The binder covers a mostly helical surface of a spore coat protein from Paenibacillus sp. Soil787, where exposed leucines and isoleucines lie among charged side chains. It is a 91-residue minibinder that engages mainly through its second and third helices.

Target sequence: MSQQSLAIHEALELHELLSAKTVCLTEAKAREKLVQDPQLKALIQQDIQNSTQAVKGIQGVLSQVANMTL

Starting binder: DLERAIKKLMERVEKRKSSSSSSLINKFAKEDFDQSLKMLSYLKEKKDSDGDISDDDYLVYELVKFKLRAMAKLLKKHEERRERERREEER

Backbone model:
Amino acid sequence: MSQQSLAIHEALELHELLSAKTVCLTEAKAREKLVQDPQLKALIQQDIQNSTQAVKGIQGVLSQVANMTL
Amino acid sequence: DLERAIKKLMERVEKRKSSSSSSLINKFAKEDFDQSLKMLSYLKEKKDSDGDISDDDYLVYELVKFKLRAMAKLLKKHEERRERERREEER
């Protein structure tokens, strides 16, 4: 399978996704500390783990595109 | 309703497999979507069962709805762009 490259509009869409997920991650961390329901708290903790990995993955892809554009 | 619409959108996206960065967008959206639906379902059941939820729980409910709507909008925008590109390539 050939390696992927990103069109400019795809990079912009990933940047929009990254921005939204970063805001939501910050909000989730704040809510996790205040929520007292242990089942909801556990679900928020899972969301934080998943979102942290997604943010890192999106950042990695965008960094690769920046390195390849020269 | 919102949950059903998002589930149908994700099913369509999974069936249309893509070999470009749209697969990455779909992967990240699906993971966030699945987790957000779990939280939404839990909070809806709690609200229906208890008749109310705490203010802190309610703020999570609103955050989850916002995330689902934002993600669906991004996926639809991306899918529409892909459709336009396919039509332009069909000459």
């Amino acid at each position: 399978m050939s390696q992927q490259s990103l069109a400019i509009h795809e990079a912009l869409e990933l940047h929009e996704l990254l921005s939204a997920k970063t805001v939501c991650l910050t909000e989730a961390k704040a809510r996790e500390k205040l929520v007292q329901d242990p089942q909801l708290k556990a679900l928020i903790q899972q969301d934080i783990q998943n979102s942290t990995q997604a943010v890192k993955g999106i950042q990695g892809v965008l960094s690769q595109v920046a390195n390849m554009t020269l | 309703d919102l949950e059903r619409a998002i589930k149908k959108l994700m099913e369509r996206v999974e069936k249309r497999k893509s070999s470009s960065s749209s697969s990455l967008i779909n992967k990240f959206a699906k993971e966030d979507f699945d987790q957000s639906l779990k939280m939404l379902s839990y909070l809806k059941e709690k609200k229906d069962s208890d008749g109310d939820i705490s203010d802190d729980d309610y703020l999570v409910y609103e955050l989850v709805k916002f995330k689902l709507r934002a993600m669906a909008k991004l996926l639809k925008k991306h899918e529409e762009r892909r459709e336009r590109e396919r039509r332009e390539e069909e000459r």

All structures and binding outcomes here are computational estimates, and none has been measured. Each variant is built on the current lead and compared with it. Mutated positions always belong to the binder, and the residues they contact belong to the target.

The first variant is Q35N+Y42H, both in helix 2. Q35 touches target Q46 and D47 and hydrogen bonds to the L43 backbone, while Y42 bonds to D37 and Q39 and covers L40 and L43. The predicted effect is neutral. N35 keeps only D47, and H42 gives up L43 and the Q39 bond, so these contacts seem dispensable.

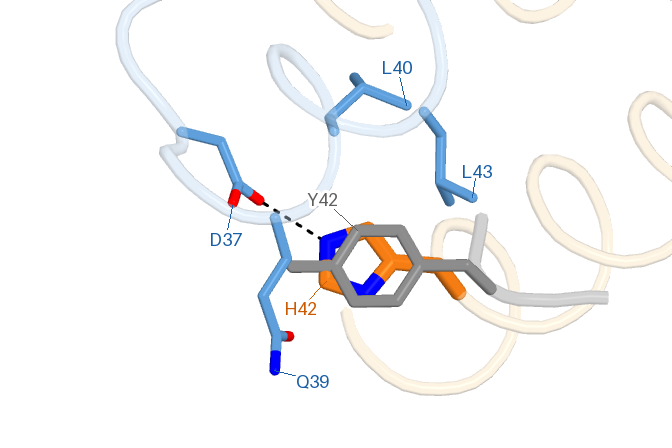
Y42H beside target D37, Q39, L40 and L43, with the old side chain gray, the new one orange and target residues blue. Here and below, any dashes link polar atoms that lie close in one sampled model; the description keeps to bonds found in a majority of the models.

S20Y+S21A changes the start of helix 2, where S20 has no steady partner and S21 touches target L6 and bonds to E10. This scores above the starting design and becomes the current lead. Y20 reaches L6, and A21 still rests against E10. Added nonpolar contact or alanine's preference for helices could explain the gain.

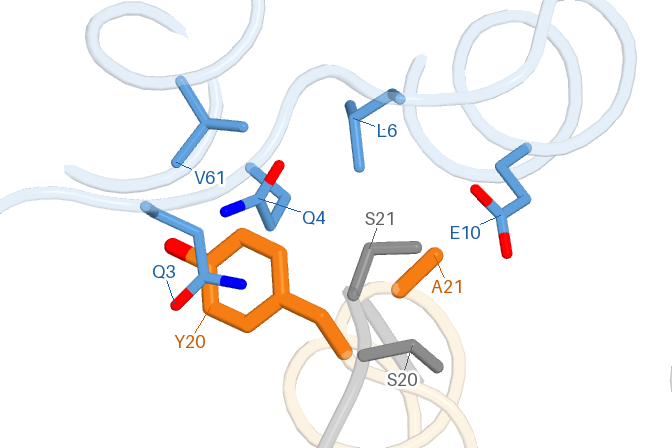
S20Y and S21A with target Q3, Q4, L6, E10 and V61.

In helix 3, V60F+K67I replaces a valine nestled among target R31, L40 and I44, and a lysine that touches C24 and pairs with D47. It is predicted to destabilize the complex considerably. F60 loses L40, and I67 cannot form the salt bridge. The ring may be too bulky for the valine's place.

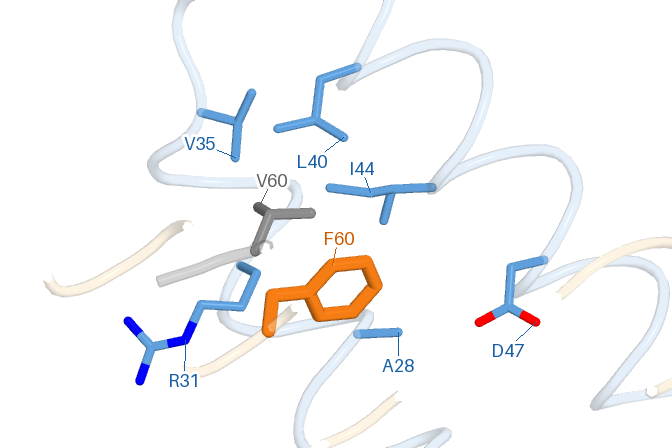
V60F with target A28, R31, V35, L40, I44 and D47.

Next is S19D+Y42F. Loop residue S19 bonds to target E10, and the Y42 hydroxyl bonds to D37. The predicted effect is positive, and both mutations are carried forward. F42 keeps Q39, L40 and L43, while binder D56 gains bonds to the target backbone at Q36 and D37. Since D19 sits near the like-charged E10, better seating around F42 is the easier explanation, though unproven.

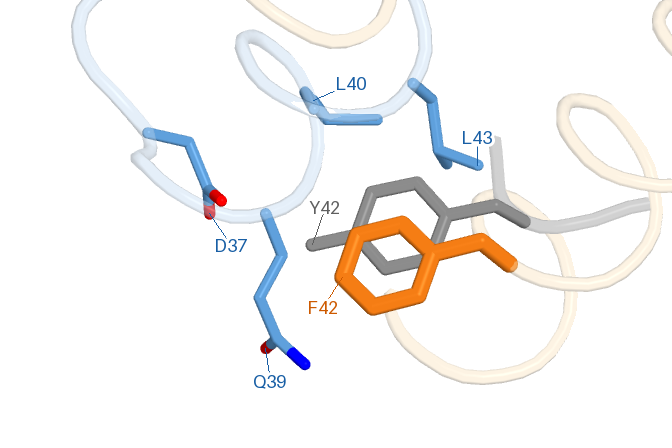
Y42F with target D37, Q39, L40 and L43.

L43I+E85K alters a leucine resting on target L40 and a late helix 3 glutamate that grazes H9. It scores level with the current lead. I43 nearly loses L40 and K85 bonds to H9, so the changes may be minor or may cancel.

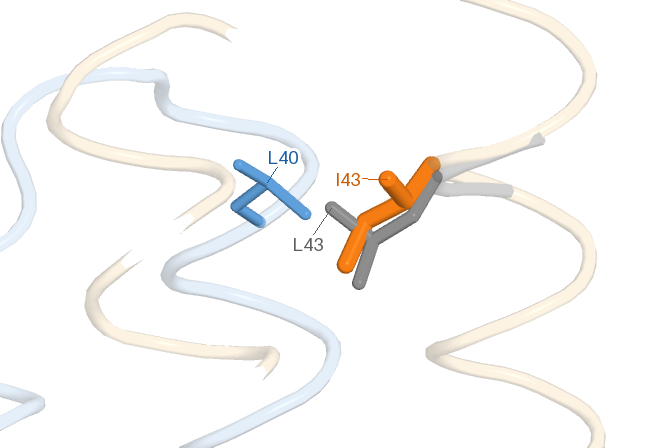
L43I with target L40.

D56W+E85H pairs another change near target H9 with replacement of D56, which touches V35 and bonds to the Q36 and D37 backbone. The predicted effect is strongly negative. H85 meets H9 and W56 lies against L34 and Q36, but the binder shifts and its L59 loses R31, L34 and V35. Tryptophan probably fits poorly against this target loop.

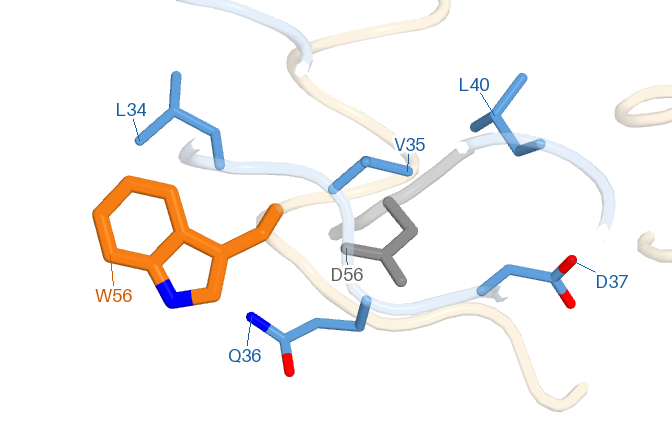
D56W with target L34, V35, Q36, D37 and L40.

D56N+K67R makes conservative swaps at that loop contact and at the salt bridge to target D47. It scores below the current lead. R67 preserves the bridge, whereas N56 moves its bond to the L34 backbone. Aspartate may suit the loop better because it can accept hydrogen bonds on both oxygens.

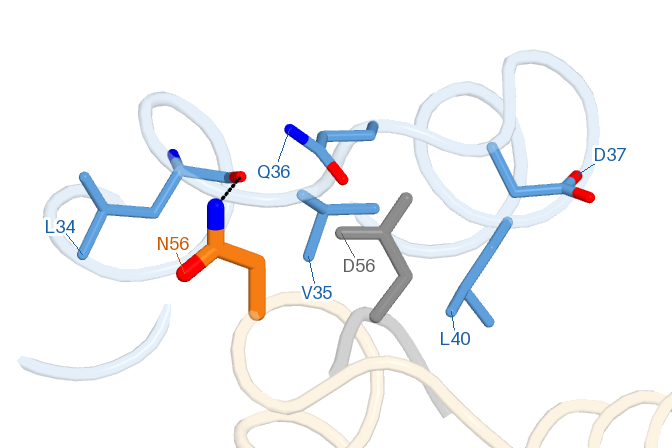
D56N with target L34, V35, Q36, D37 and L40.

In A21E+M39Y, the alanine sits against target E10 and L14, and the methionine spans L43, I44 and D47. The pair is predicted to destabilize the complex. Y39 keeps those neighbors and adds a bond to D47, but E21 has no lasting contact. Repulsion from E10 is a plausible cause.

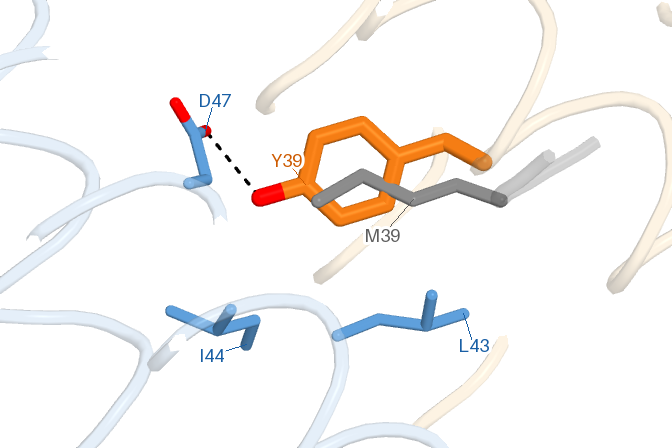
M39Y with target L43, I44 and D47.

F42Y+L63I restores the hydroxyl on the ring covering target Q39, L40 and L43, and changes a leucine touching E27, A28 and R31. It scores far below the current lead. Y42 bonds to D37 and Q39 again, binder D56 loses its Q36 bond, and I63 loses A28. Undoing an earlier gain and branching the side chain nearer the helix backbone may both contribute.

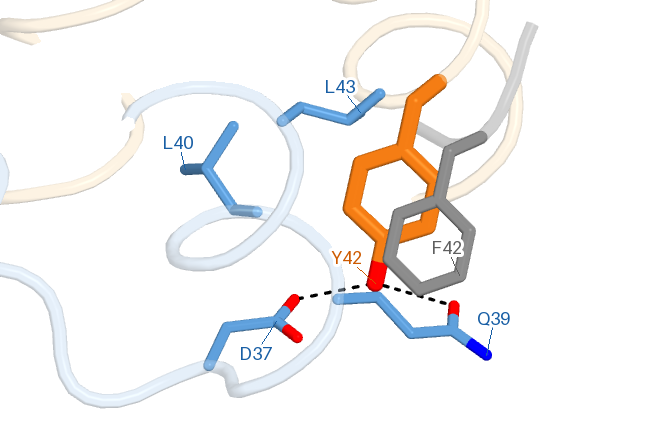
F42Y with target D37, Q39, L40 and L43.

D32Y+R82Y removes salt bridges from helix 2 to target K21 and from helix 3 to E13. The predicted effect is sharply negative. The binder can no longer be placed reliably, so there are no contacts to explain why.

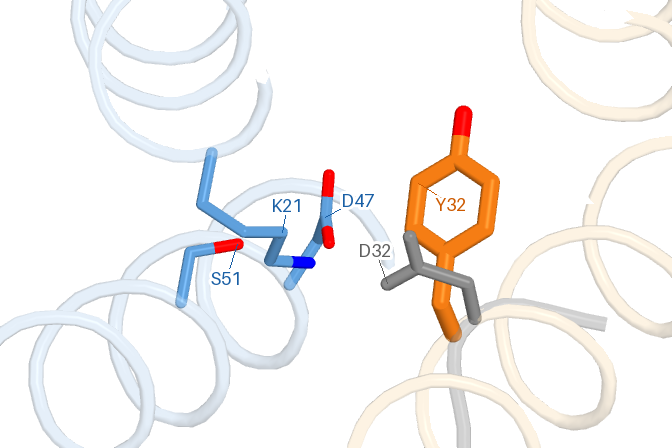
D32Y with target K21, D47 and S51.

L63E+R82P changes the leucine beside target E27, A28 and R31, along with the arginine paired with E13. The complex is predicted to be much less stable. E63 forms a salt bridge with R31 but lies near the acidic E27 and loses A28. P82 loses E13, and proline may also distort the helix.

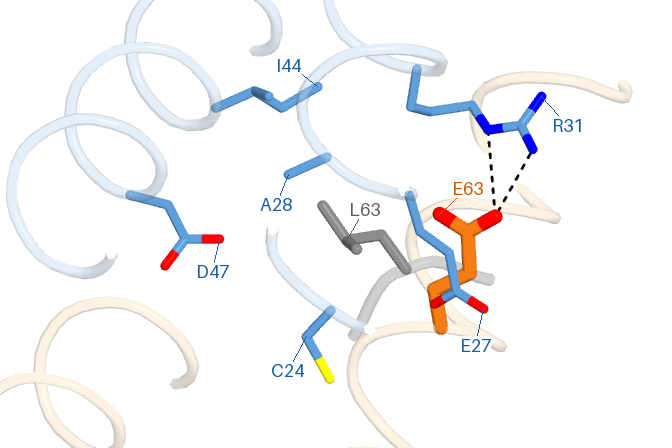
L63E with target C24, E27, A28, R31, I44 and D47.

With D32F+E85I, nonpolar residues replace the aspartate between target K21 and D47 and the glutamate near H9. The predicted effect is negligible. F32 only brushes its neighbors, and I85 contacts H9. Losing attraction to K21 may be offset by relieving repulsion from D47. Binder D56 also loses its backbone bonds, so these are apparently not essential.

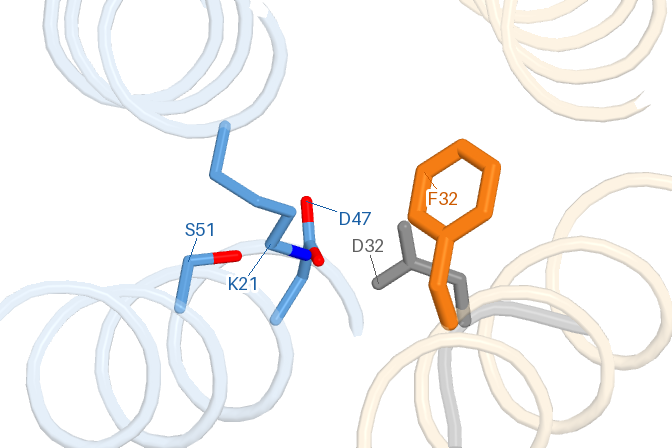
D32F with target K21, D47 and S51.

K46M+E62L removes a helix 2 lysine paired with target D37 and a helix 3 glutamate that skims R31. It scores far below the current lead. M46 touches D37 without a complementary charge, L62 finds no partner, and the binder's contacts with the loop rearrange. The lost salt bridge is a likely contributor.

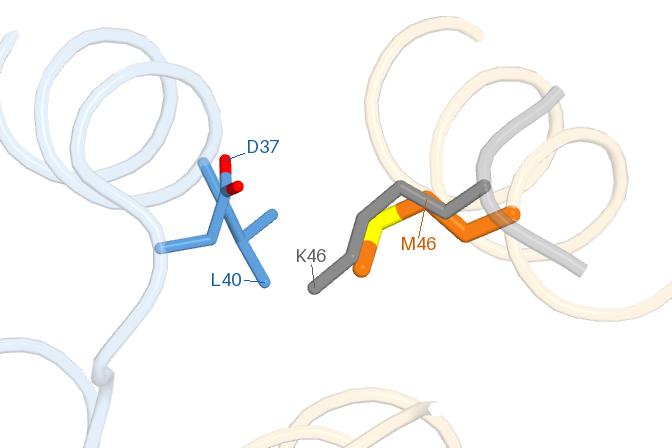
K46M with target D37 and L40.

K67I+L74V revisits the lysine paired with target D47 and shortens a leucine lying across E16 and L17. The two designs score about the same. I67 keeps C24, and V74 keeps L17. The D47 bridge therefore looks optional, which points to V60F as the likelier problem in the earlier pairing with K67I.

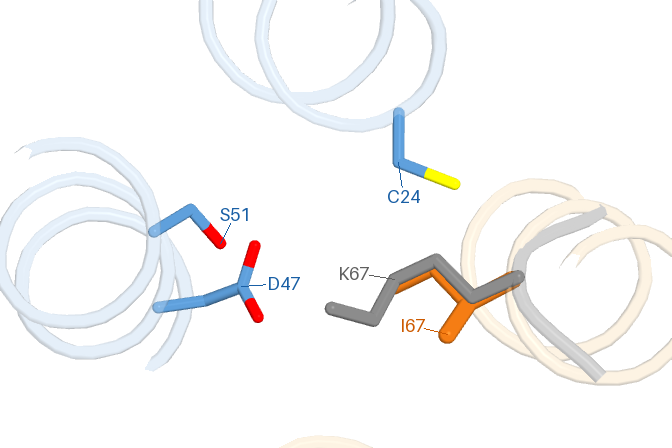
K67I with target C24, D47 and S51.

L63W+R82T enlarges the residue against target E27, A28 and R31 and removes the arginine bridging to E13. The predicted effect is negative. W63 keeps its neighbors and extends to D47, but T82 loses contact, and binder D56 and L59 give up some of their hold near the target loop. The large ring may be displacing helix 3.

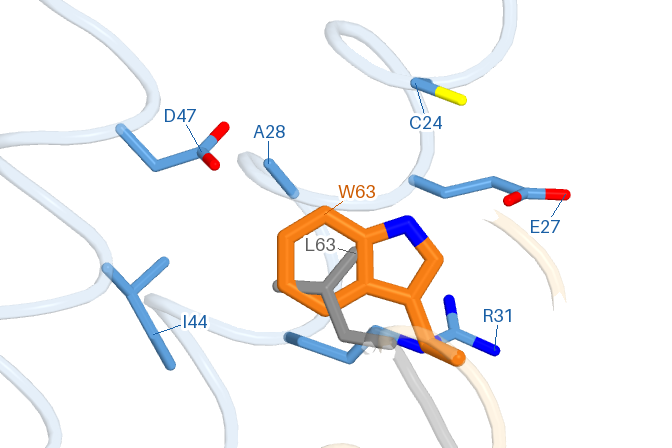
L63W with target C24, E27, A28, R31, I44 and D47.

In D19Y+F28Y, the loop aspartate lies near target E10, and the helix 2 phenylalanine covers A54 and I58. Predicted stability is essentially unchanged. Y19 makes only glancing contact, while Y28 keeps both partners and adds L17. This patch seems to accept either ring, and D19 appears to contribute little.

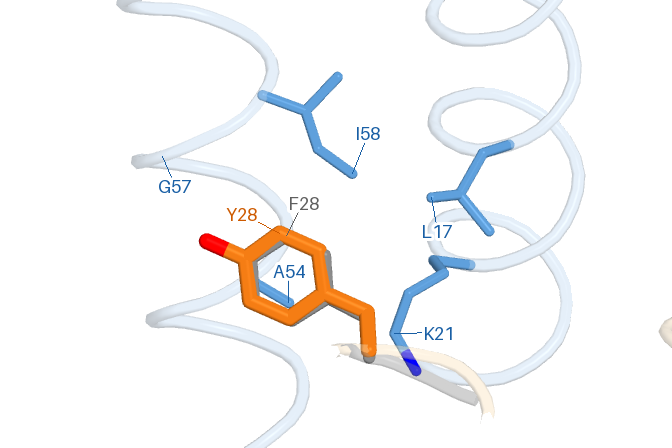
F28Y with target L17, K21, A54, G57 and I58.

Q35K+F66V changes the glutamine at target L43, Q46 and D47, and a helix 3 ring covering V23, C24 and E27. It is predicted to destabilize the complex markedly. K35 retains only Q46, and V66 no longer reaches the target. Since an earlier variant tolerated a change at binder position 35, the lost ring is the stronger suspect.

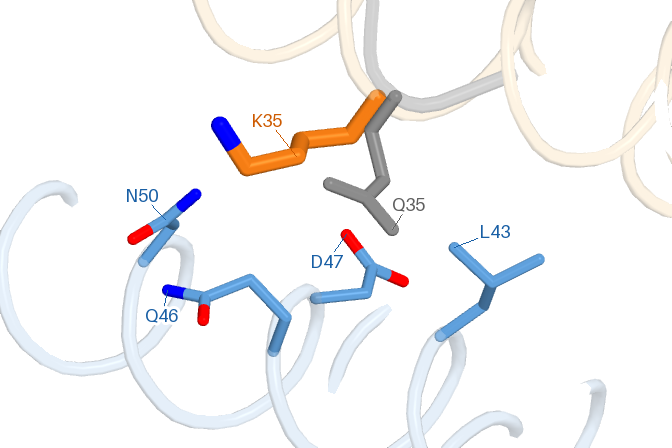
Q35K with target L43, Q46, D47 and N50.

K46R+R82Q alters the residues forming salt bridges with target D37 and E13. It scores on a par with the current lead. R46 keeps its bridge and also touches L40, while Q82 leaves the interface. Either positive side chain seems to serve at 46, and the R82 bridge looks expendable.

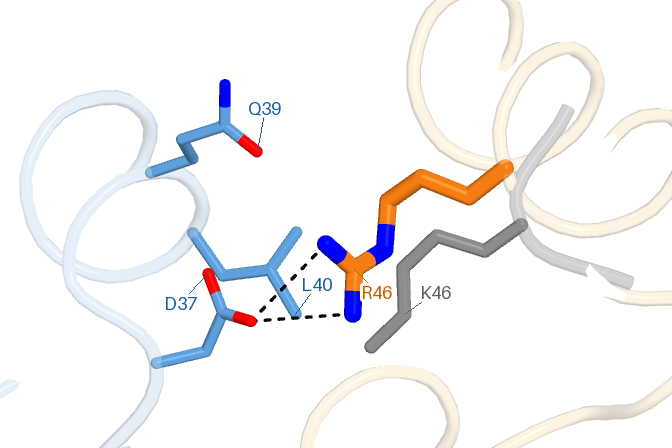
K46R with target D37, Q39 and L40.

L59I+E85L changes a helix 3 leucine that touches target L34 and V35 and bonds through its backbone to R31, plus the glutamate near H9. It is predicted to stabilize the complex and becomes the current lead. I59 keeps those interactions and adds contact with R31, while L85 and binder R82 settle against H9. Closer packing at either site could be responsible.

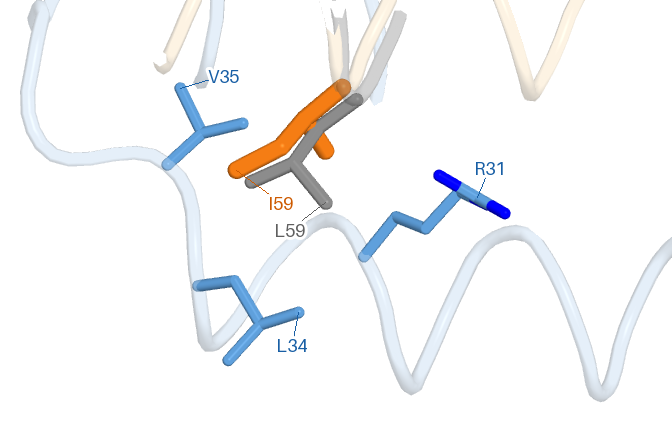
L59I with target R31, L34 and V35.

The best design overall carries S19D+S20Y+S21A+Y42F+L59I+E85L. It scores far above the start, and its interface is predicted with confidence.

Final binder: DLERAIKKLMERVEKRKSDYASSLINKFAKEDFDQSLKMLSFLKEKKDSDGDISDDDYIVYELVKFKLRAMAKLLKKHEERRERLRREEER

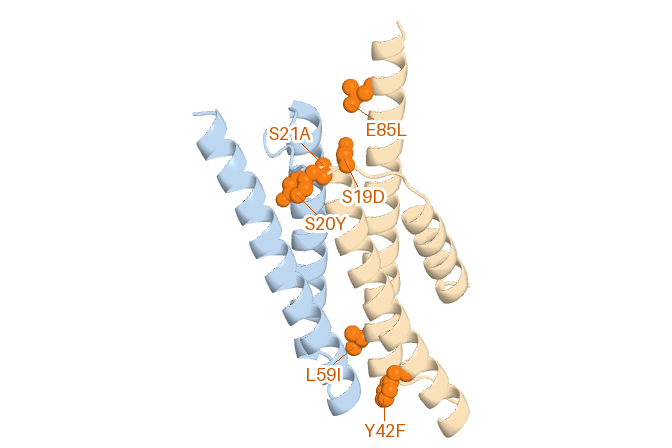
The final complex, with the target pale blue, the binder pale orange and side chains that differ from the start as orange spheres.

For this target, the predictions favor well-fitted nonpolar side chains, although the paired mutations make individual assignments tentative. On binder helix 2, that means an aromatic at 20 over target L6, a small residue at 21 by E10 and L14, a ring at 28 over A54 and I58, and phenylalanine at 42 over L40 and L43. On helix 3, they favor I59 against target L34 and V35, a compact V60 by L40 and I44, L63 by A28, F66 over V23 and C24, and perhaps L85 at H9.

Among polar contacts, the predictions favor aspartate at binder position 56 facing the target loop and a positive charge at 46 facing D37. The salt bridges from binder positions 32, 67 and 82 appear negotiable. The changes to avoid are large rings at 56, 60 or 63, acids at 21 or 63, a small residue at 66, and proline within helix 3.